A cysteine in a β-strand, flanked by a valine and a histidine, was the most distinctive residue of this site. The target was an HpaII family restriction endonuclease from Bacteroides graminisolvens, possibly a single domain of it, and the binder was a 92-residue miniprotein. All structures were computed rather than measured, so every effect on binding is a prediction.

Target sequence: MNPLLDGGRTANLKFEQTGIKFATPTVSKVNALESANEVADRMMLIDRLGGVLKYADVADKVFRCNLLMIDLHFPRLLAEMLRVMQLDGITRVSELTEAMNSINPLKIKDELITKHHYYEFKMKQFLLALALGMRPAKIYNGTDSAVEGMLLVSGNGEVLCYHKSDKAVFEDFLYLNTRFEKGAVEKDKYGFLERENGVYYFKLNAKIGLVKR

Starting binder sequence: GKMYRGKIFLDKKKGELSAALYAGKEDIAVLRKHADPISDAVIDHVRKHLKLDEVSDEDIREMVRQAIENPAPPDSDVREARERAGTIRLNR

Folding the sequences together gives this model.
Amino acid sequence: MNPLLDGGRTANLKFEQTGIKFATPTVSKVNALESANEVADRMMLIDRLGGVLKYADVADKVFRCNLLMIDLHFPRLLAEMLRVMQLDGITRVSELTEAMNSINPLKIKDELITKHHYYEFKMKQFLLALALGMRPAKIYNGTDSAVEGMLLVSGNGEVLCYHKSDKAVFEDFLYLNTRFEKGAVEKDKYGFLERENGVYYFKLNAKIGLVKR
Amino acid sequence: GKMYRGKIFLDKKKGELSAALYAGKEDIAVLRKHADPISDAVIDHVRKHLKLDEVSDEDIREMVRQAIENPAPPDSDVREARERAGTIRLNR
Repeated sequence: MNPLLDGGRTANLKFEQTGIKFATPTVSKVNALESANEVADRMMLIDRLGGVLKYADVADKVFRCNLLMIDLHFPRLLAEMLRVMQLDGITRVSELTEAMNSINPLKIKDELITKHHYYEFKMKQFLLALALGMRPAKIYNGTDSAVEGMLLVSGNGEVLCYHKSDKAVFEDFLYLNTRFEKGAVEKDKYGFLERENGVYYFKLNAKIGLVKR
Repeated sequence: GKMYRGKIFLDKKKGELSAALYAGKEDIAVLRKHADPISDAVIDHVRKHLKLDEVSDEDIREMVRQAIENPAPPDSDVREARERAGTIRLNR
């Protein structure tokens, strides 16, 4: 898979564990849980124990600002997409975005969702930024001005070439042909309750790439 | 089928047209097999959008061949990809 986003732990989003305060043995029980879907299972156990995972921050300060340049609410949108991916197993960006239309995590007016396609619009801007070179730990201020075309080549020899002025067509392609992927828990340092300054956080990782049709 | 990304660069300051493909070394054979349709798409793009009529089809095919034979790793940033790109110097 050719990744659009694979920043390791610099692409982690942080959720504050709120609700019932957990004692140390309870945190240890959550973190000791191992399974084929251990991150999701830990999230579900936190919920069953009365805990709440609330979006808090982007782990890397530069990535946070890069996301804010898309929309001041974009980090929160991305966090909810990661939650849905983990808990419901939905990975395709178009399907995750449809879930955002239903959930409406930003609590925007229905008109913005149904007439202006707000979540799809913002996801396309994000995917385009990634395709044009945005990375989590490097300031992204718009573009390498030298990029004048994007090639897409399939394994069967089908070739598409988009000029940057064909933005809408390229955004549609990215939207329909990308998916989120689970990061590597140990390598990307996420999926456990971790204490920082007296508060427990739970991180989720954003990894996104182009997929086969 | 696997999908591969590429970029076309026009550095007006240096007078360079270049192209890079993102792929692992294991994928060079697949890209090489499709060199002609890749080159055709790049030629069309160069003529229609960049309007660089002084660049020959033969030079563009060689640029694409170089991009295929030295692809950028899939996780490369834009600067890494440009360093590996096949390049044509313009207006000597």

In the starting model, the binder's first strand paired through backbone hydrogen bonds with the target segment from A146 to G155. Its first helix lay against target L151, V153, V159, H163 and the cysteine, C161. Farther along, binder D77 formed salt bridges with target R135 and K138, and binder R82 with target D144. Each step was compared with the parent sequence, the best design up to that point.

## Step 1: F9->L

The sequence containing F9->L was predicted to bind about as tightly as the parent sequence. In the binder's first strand, leucine touched target A146 and V147 just as phenylalanine had, suggesting that this small hydrophobic patch did not require a ring. The change was not kept.

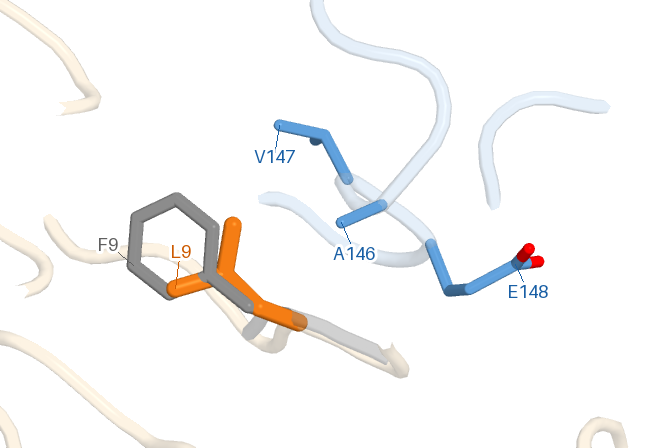
Binder F9->L beside target A146, V147 and E148, with the old side chain gray, the new one orange and target residues blue. The close-ups each come from a single predicted structure, whose polar contacts are dashed; the discussion ignores those that don't recur across predictions.

## Step 2: Y22->S + I38->M

For Y22->S + I38->M, the predicted verdict was unfavorable. Binder I38, in the first helix, had rested against target V153, whereas the more flexible methionine found no lasting contact. Loop residue Y22 had only grazed target N2, and its serine replacement made a backbone hydrogen bond there. Binder L10 also lost its strand pairing with target A146. Weaker packing around V153 was a plausible cause, but neither change was tested alone, and both were dropped.

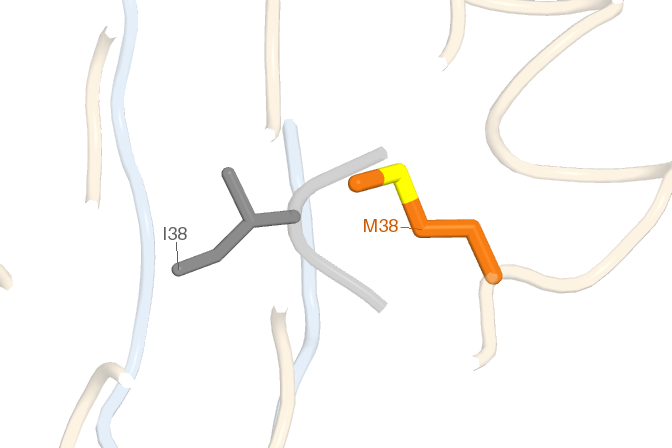
Binder I38->M, with the old binder laid onto the new pose and no target residue near enough to draw.

## Step 3: Y4->T

Y4->T brought a large loss in predicted binding and was discarded. Binder Y4 had met target V153 through both backbone hydrogen bonding and packing, but the variant could not be placed reliably on the target. Threonine suits strands and offers the same backbone groups, so the missing bulk of the ring probably mattered.

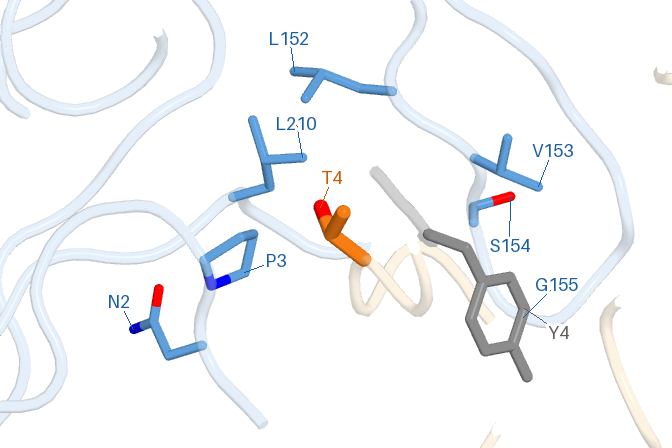
Binder Y4->T near target N2, P3, L152, V153 and S154.

## Step 4: G6->V

The sequence containing G6->V was predicted to bind far more loosely. Binder G6 had paired with the backbone of target L151 in the middle of the strand, and with valine there, no dependable complex emerged. A branched side chain may have crowded a space that only glycine fitted. The parent sequence stayed.

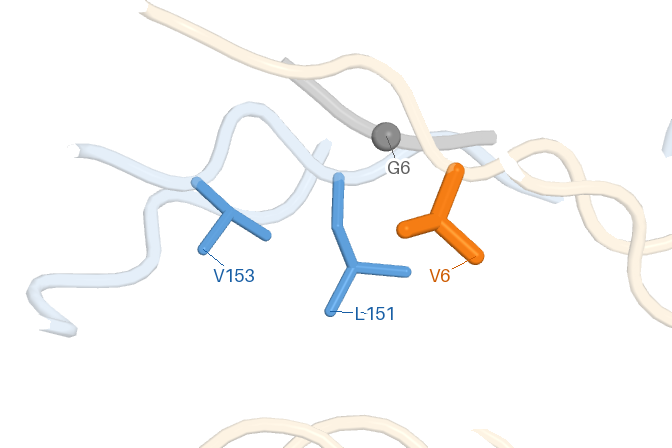
Binder G6->V beside target L151 and V153.

## Step 5: H34->S + P74->T

With H34->S + P74->T, the computed verdict was strongly unfavorable. Binder H34, in the first helix, had hydrogen-bonded to the backbone of target G155 and leaned on N156 and G157, while binder loop residue P74 had touched target N2. Serine might have been too short to reach that turn, and threonine might have loosened the binder's loop. The variant's position was too uncertain to tell, and neither change was retained.

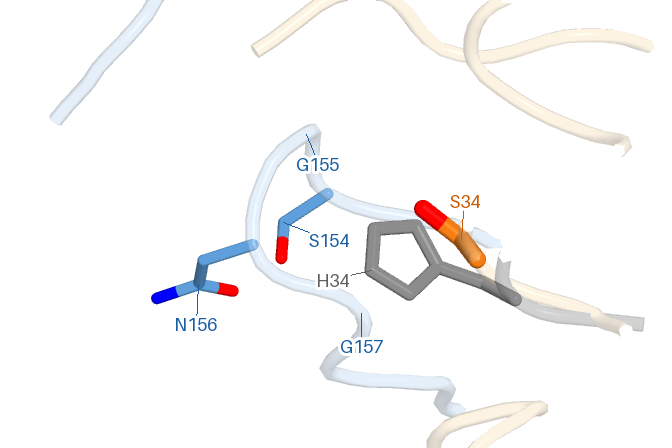
Binder H34->S near target S154, G155, N156 and G157, with the variant laid onto the earlier design's pose.

## Step 6: L21->S + H45->Y + R82->H

L21->S + H45->Y + R82->H caused a large drop in predicted binding. Binder L21, in the second strand, had lightly brushed target L151 and V153. Binder H45 had hydrogen-bonded to the backbone of target E148 and lain against C161 and H163, and binder R82 had held the salt bridge to target D144. Hydrophobic bulk, ring fit and charge were thus altered together, and no trustworthy model separated their effects. All were rejected.

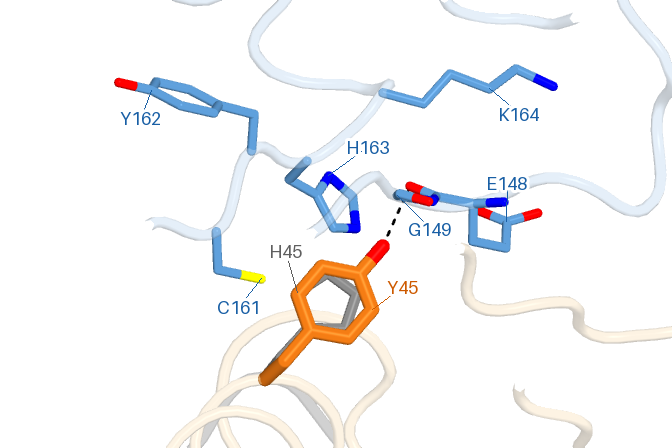
Binder H45->Y near target E148, G149, C161 and H163.

## Step 7: I8->H + H45->Y

The sequence containing I8->H + H45->Y was expected to bind much more weakly and was set aside. Binder I8 had paired with the backbone of target E148 and G149 and covered G149, a snug spot that might not suit a polar ring. The variant had no well-defined placement. Tyrosine at binder position 45 had now appeared in two poor variants, making it suspect, though it was never tested alone.

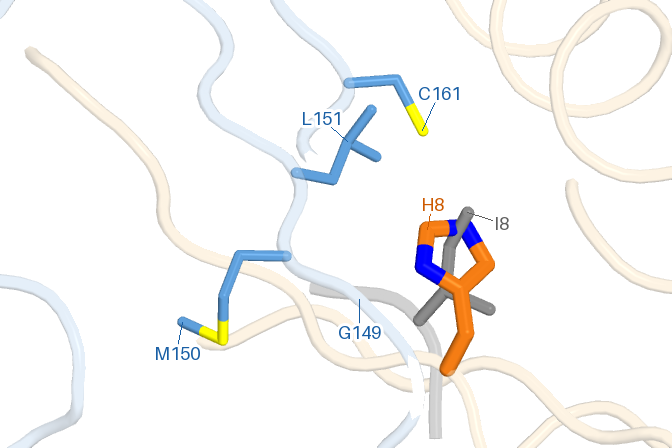
Binder I8->H near target G149, M150, L151 and C161.

## Step 8: D11->I + D77->W

For D11->I + D77->W, the modeled verdict was unfavorable. Isoleucine made fuller contact with target A146 than binder D11 had. Tryptophan, in the binder's loop, lay against target K138 and Y140 but gave up the salt bridges to R135 and K138. The whole binder shifted, and its K2 lost backbone pairing with target G155. The new hydrophobic contacts apparently did not repay that disturbance, and both changes were dropped.

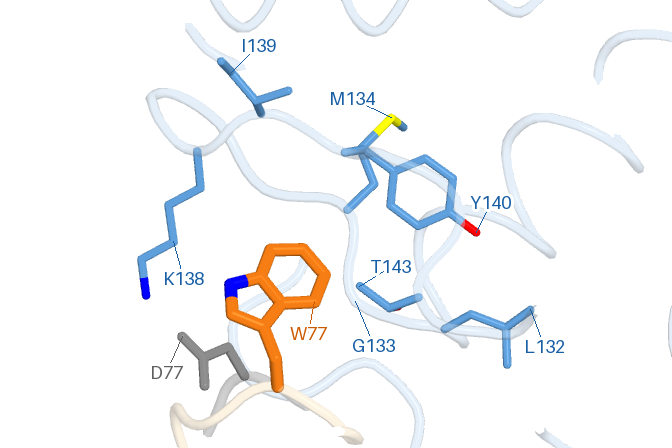
Binder D77->W near target M134, K138, I139, Y140 and T143.

## Step 9: D77->E

D77->E made no clear difference to predicted binding. Glutamate kept the negative charge and touched target K138, but it formed neither of aspartate's salt bridges and lost contact with target R135. Those bridges therefore seemed dispensable, perhaps because exposed charges are already well satisfied by water. The parent sequence kept D77.

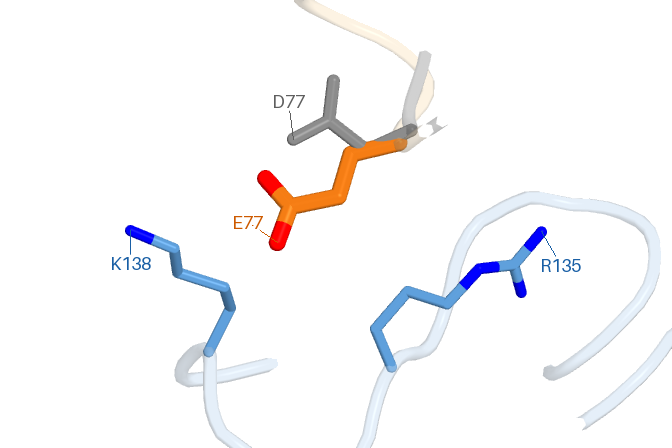
Binder D77->E beside target R135 and K138.

## Step 10: R5->M

The sequence containing R5->M was predicted to bind more tightly. Binder R5, in the first strand, had touched target L4 and L210. Methionine kept L210 and exchanged L4 for target M150 and L152. A flexible, uncharged side chain probably suited this hydrophobic cluster better, since it could settle in without burying a charge. This variant became the parent sequence.

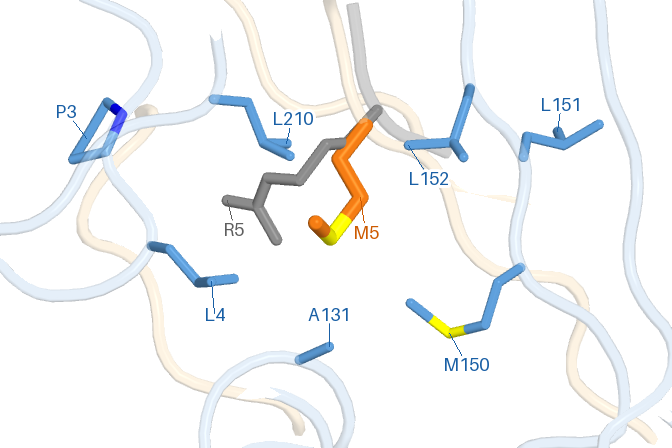
Binder R5->M among target L4, A131, M150, L152 and L210.

## Step 11: K2->L + G6->W + K7->R

With K2->L + G6->W + K7->R, the predicted verdict was strongly unfavorable. Binder K2 and G6 had paired with the backbone of target G155 and L151, respectively. Binder K7 had hydrogen-bonded to the backbone of target A131 and touched V147 and M150. No reliable arrangement was found for the variant. Given the earlier valine result, tryptophan at position 6 was the likeliest cause, though the other changes could have contributed. None was kept.

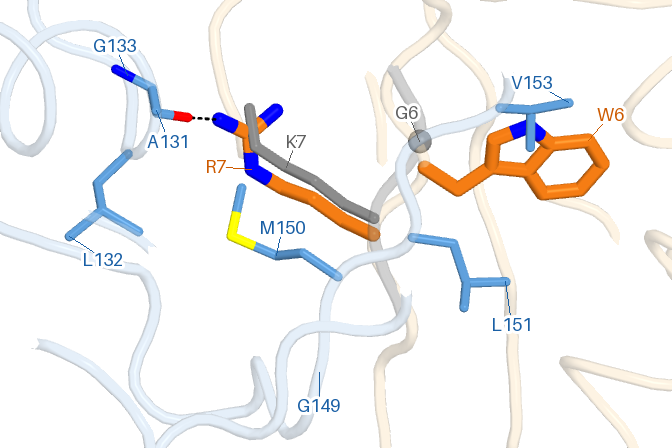
Binder K7->R and G6->W near target A131, L132, M150, L151 and V153.

## Step 12: M3->H

M3->H produced a loss in predicted binding. Binder M3, early in the first strand, had contacted target V153, S154 and F173. Histidine kept S154 and the backbone hydrogen bond to target N2, but traded the hydrophobic partners for target R213. The salt bridge from binder R82 to target D144 also disappeared. The position seemed to prefer a nonpolar side chain, and methionine stayed.

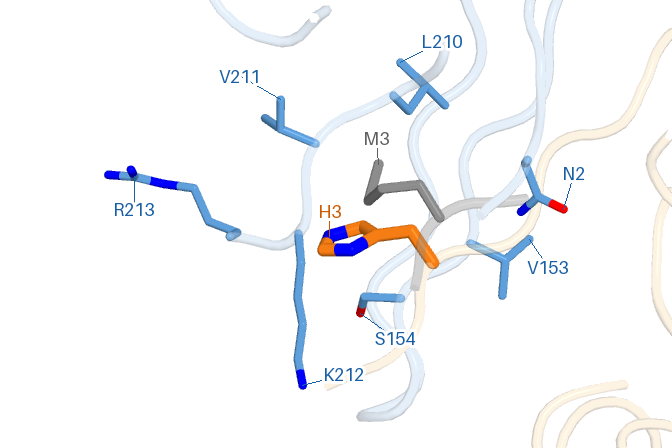
Binder M3->H near target N2, V153, S154 and R213.

## Step 13: G6->R

The sequence containing G6->R was predicted to bind far more loosely and was discarded. Where glycine had paired with target L151, arginine left the complex without a credible model. Branched, aromatic and long charged residues had all fared badly here, valine and arginine as single changes. Lack of room was the simplest common explanation.

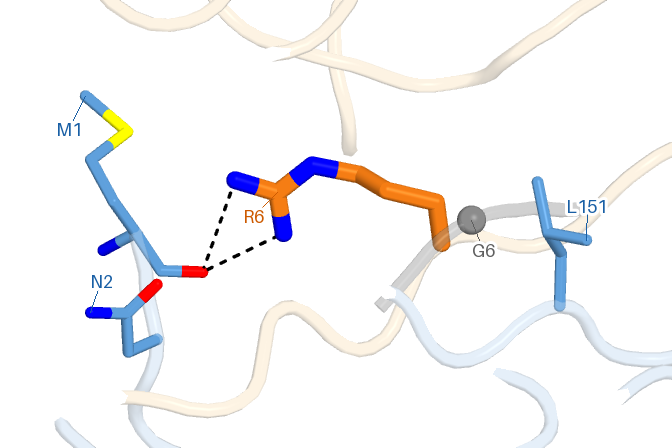
Binder G6->R with target M1, N2 and L151.

## Step 14: K7->L + H45->F

For K7->L + H45->F, the computed verdict was strongly favorable. Leucine kept contact with target M150 while giving up lysine's contact with V147 and its hydrogen bond to A131. Phenylalanine lost histidine's hydrogen bond to target E148, but spread across E148, G149, C161 and H163. Nonpolar packing seemed to outweigh the lost hydrogen bonds, although the credit could not be divided. If tyrosine had been at fault earlier, its extra hydroxyl might have been the reason. Both changes entered the parent sequence.

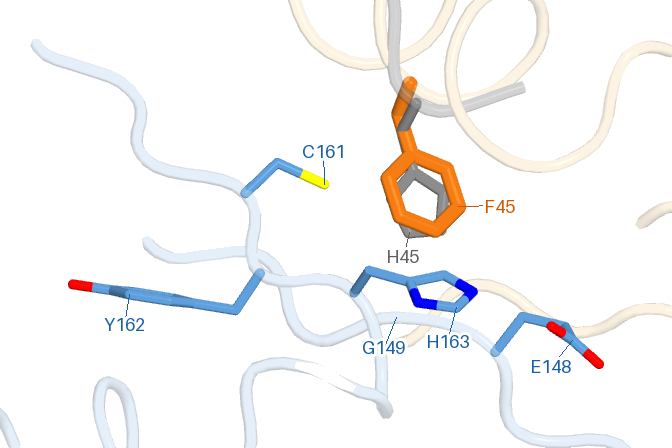
Binder H45->F beside target E148, G149, C161 and H163.

## Step 15: L10->N + P74->I + R84->Y

L10->N + P74->I + R84->Y gave a gain in predicted binding. Binder N10 preserved leucine's backbone pairing with target A146 and its contact with E148. Binder I74, like the proline in the parent sequence, touched target P3 and made a backbone hydrogen bond to R135. Position 84, in the binder's third helix, had no persistent target contact before or after. Small adjustments appeared elsewhere, such as binder M3 reaching target K212, but the contacts did not clearly explain the gain. All three changes were carried forward.

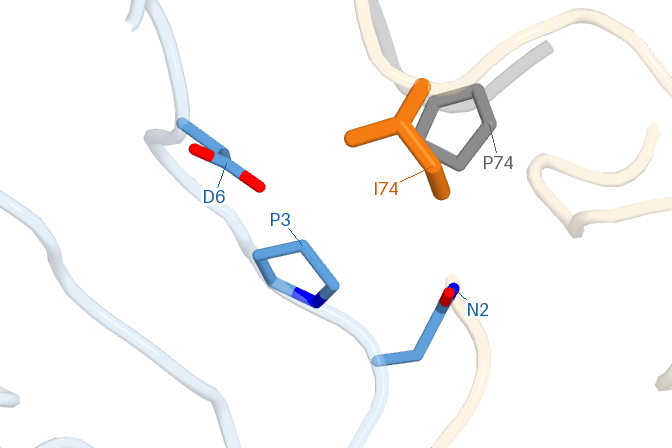
Binder P74->I near target N2, P3 and D6.

## Step 16: F45->Q

The sequence containing F45->Q was predicted to bind much more weakly. The binder's phenylalanine had covered target G149, C161 and H163, whereas glutamine only skimmed V159 and C161. This single change supported the inference that the patch rewarded a broad nonpolar ring over a flexible amide. Phenylalanine was retained.

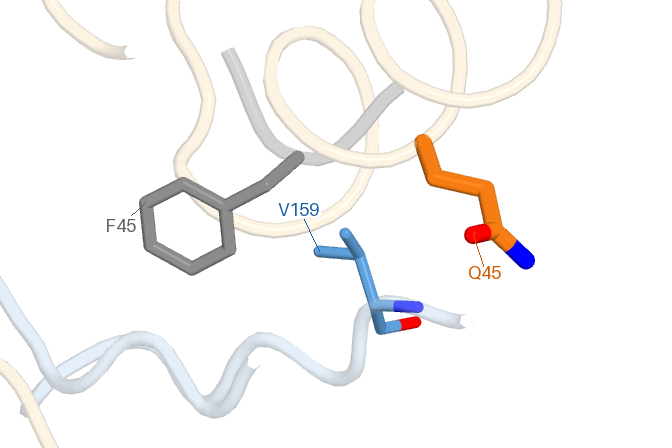
Binder F45->Q near target V159, with the old binder laid onto the new pose.

## What the predictions favor

The best design was the one from step 15, carrying R5->M + K7->L + L10->N + H45->F + P74->I + R84->Y. Its predicted binding was far better than that of the start, and its interface was modeled with confidence.

Final binder sequence: GKMYMGLIFNDKKKGELSAALYAGKEDIAVLRKHADPISDAVIDFVRKHLKLDEVSDEDIREMVRQAIENPAPIDSDVREAREYAGTIRLNR

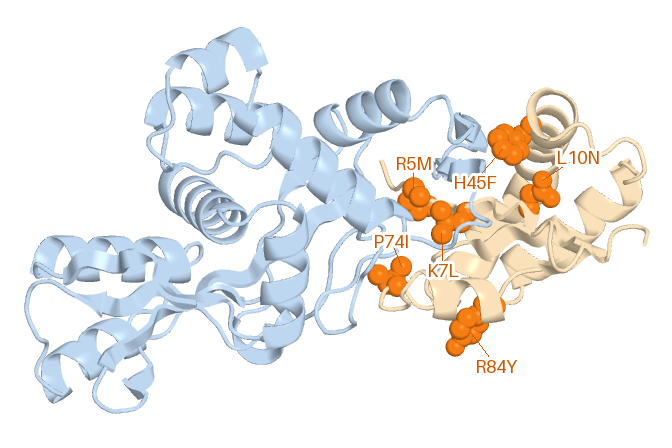
The final complex, with the target pale blue, the binder pale orange and side chains that differ from the start shown as orange spheres.

The predictions favored a binder strand paired with the target backbone from A146 to G155, with glycine at binder position 6 opposite target L151 and tyrosine at position 4 against V153. Methionine suited binder positions 3 and 5, which together reached target L152, F170, F173 and L210. On the binder's helix, phenylalanine at position 45 was favored over target G149, C161 and H163. Binder L7, I8, H34 and I38 belonged to the favored design too, though their evidence came only from combined changes.

There was more freedom at binder position 9, which accepted leucine, and at position 77, which accepted glutamate. The predictions argued against adding a side chain at position 6, shrinking position 4 to threonine, and placing polar or charged residues such as histidine at 3, arginine at 5 or glutamine at 45. Overall, they favored intact strand pairing flanked by closely fitted nonpolar side chains.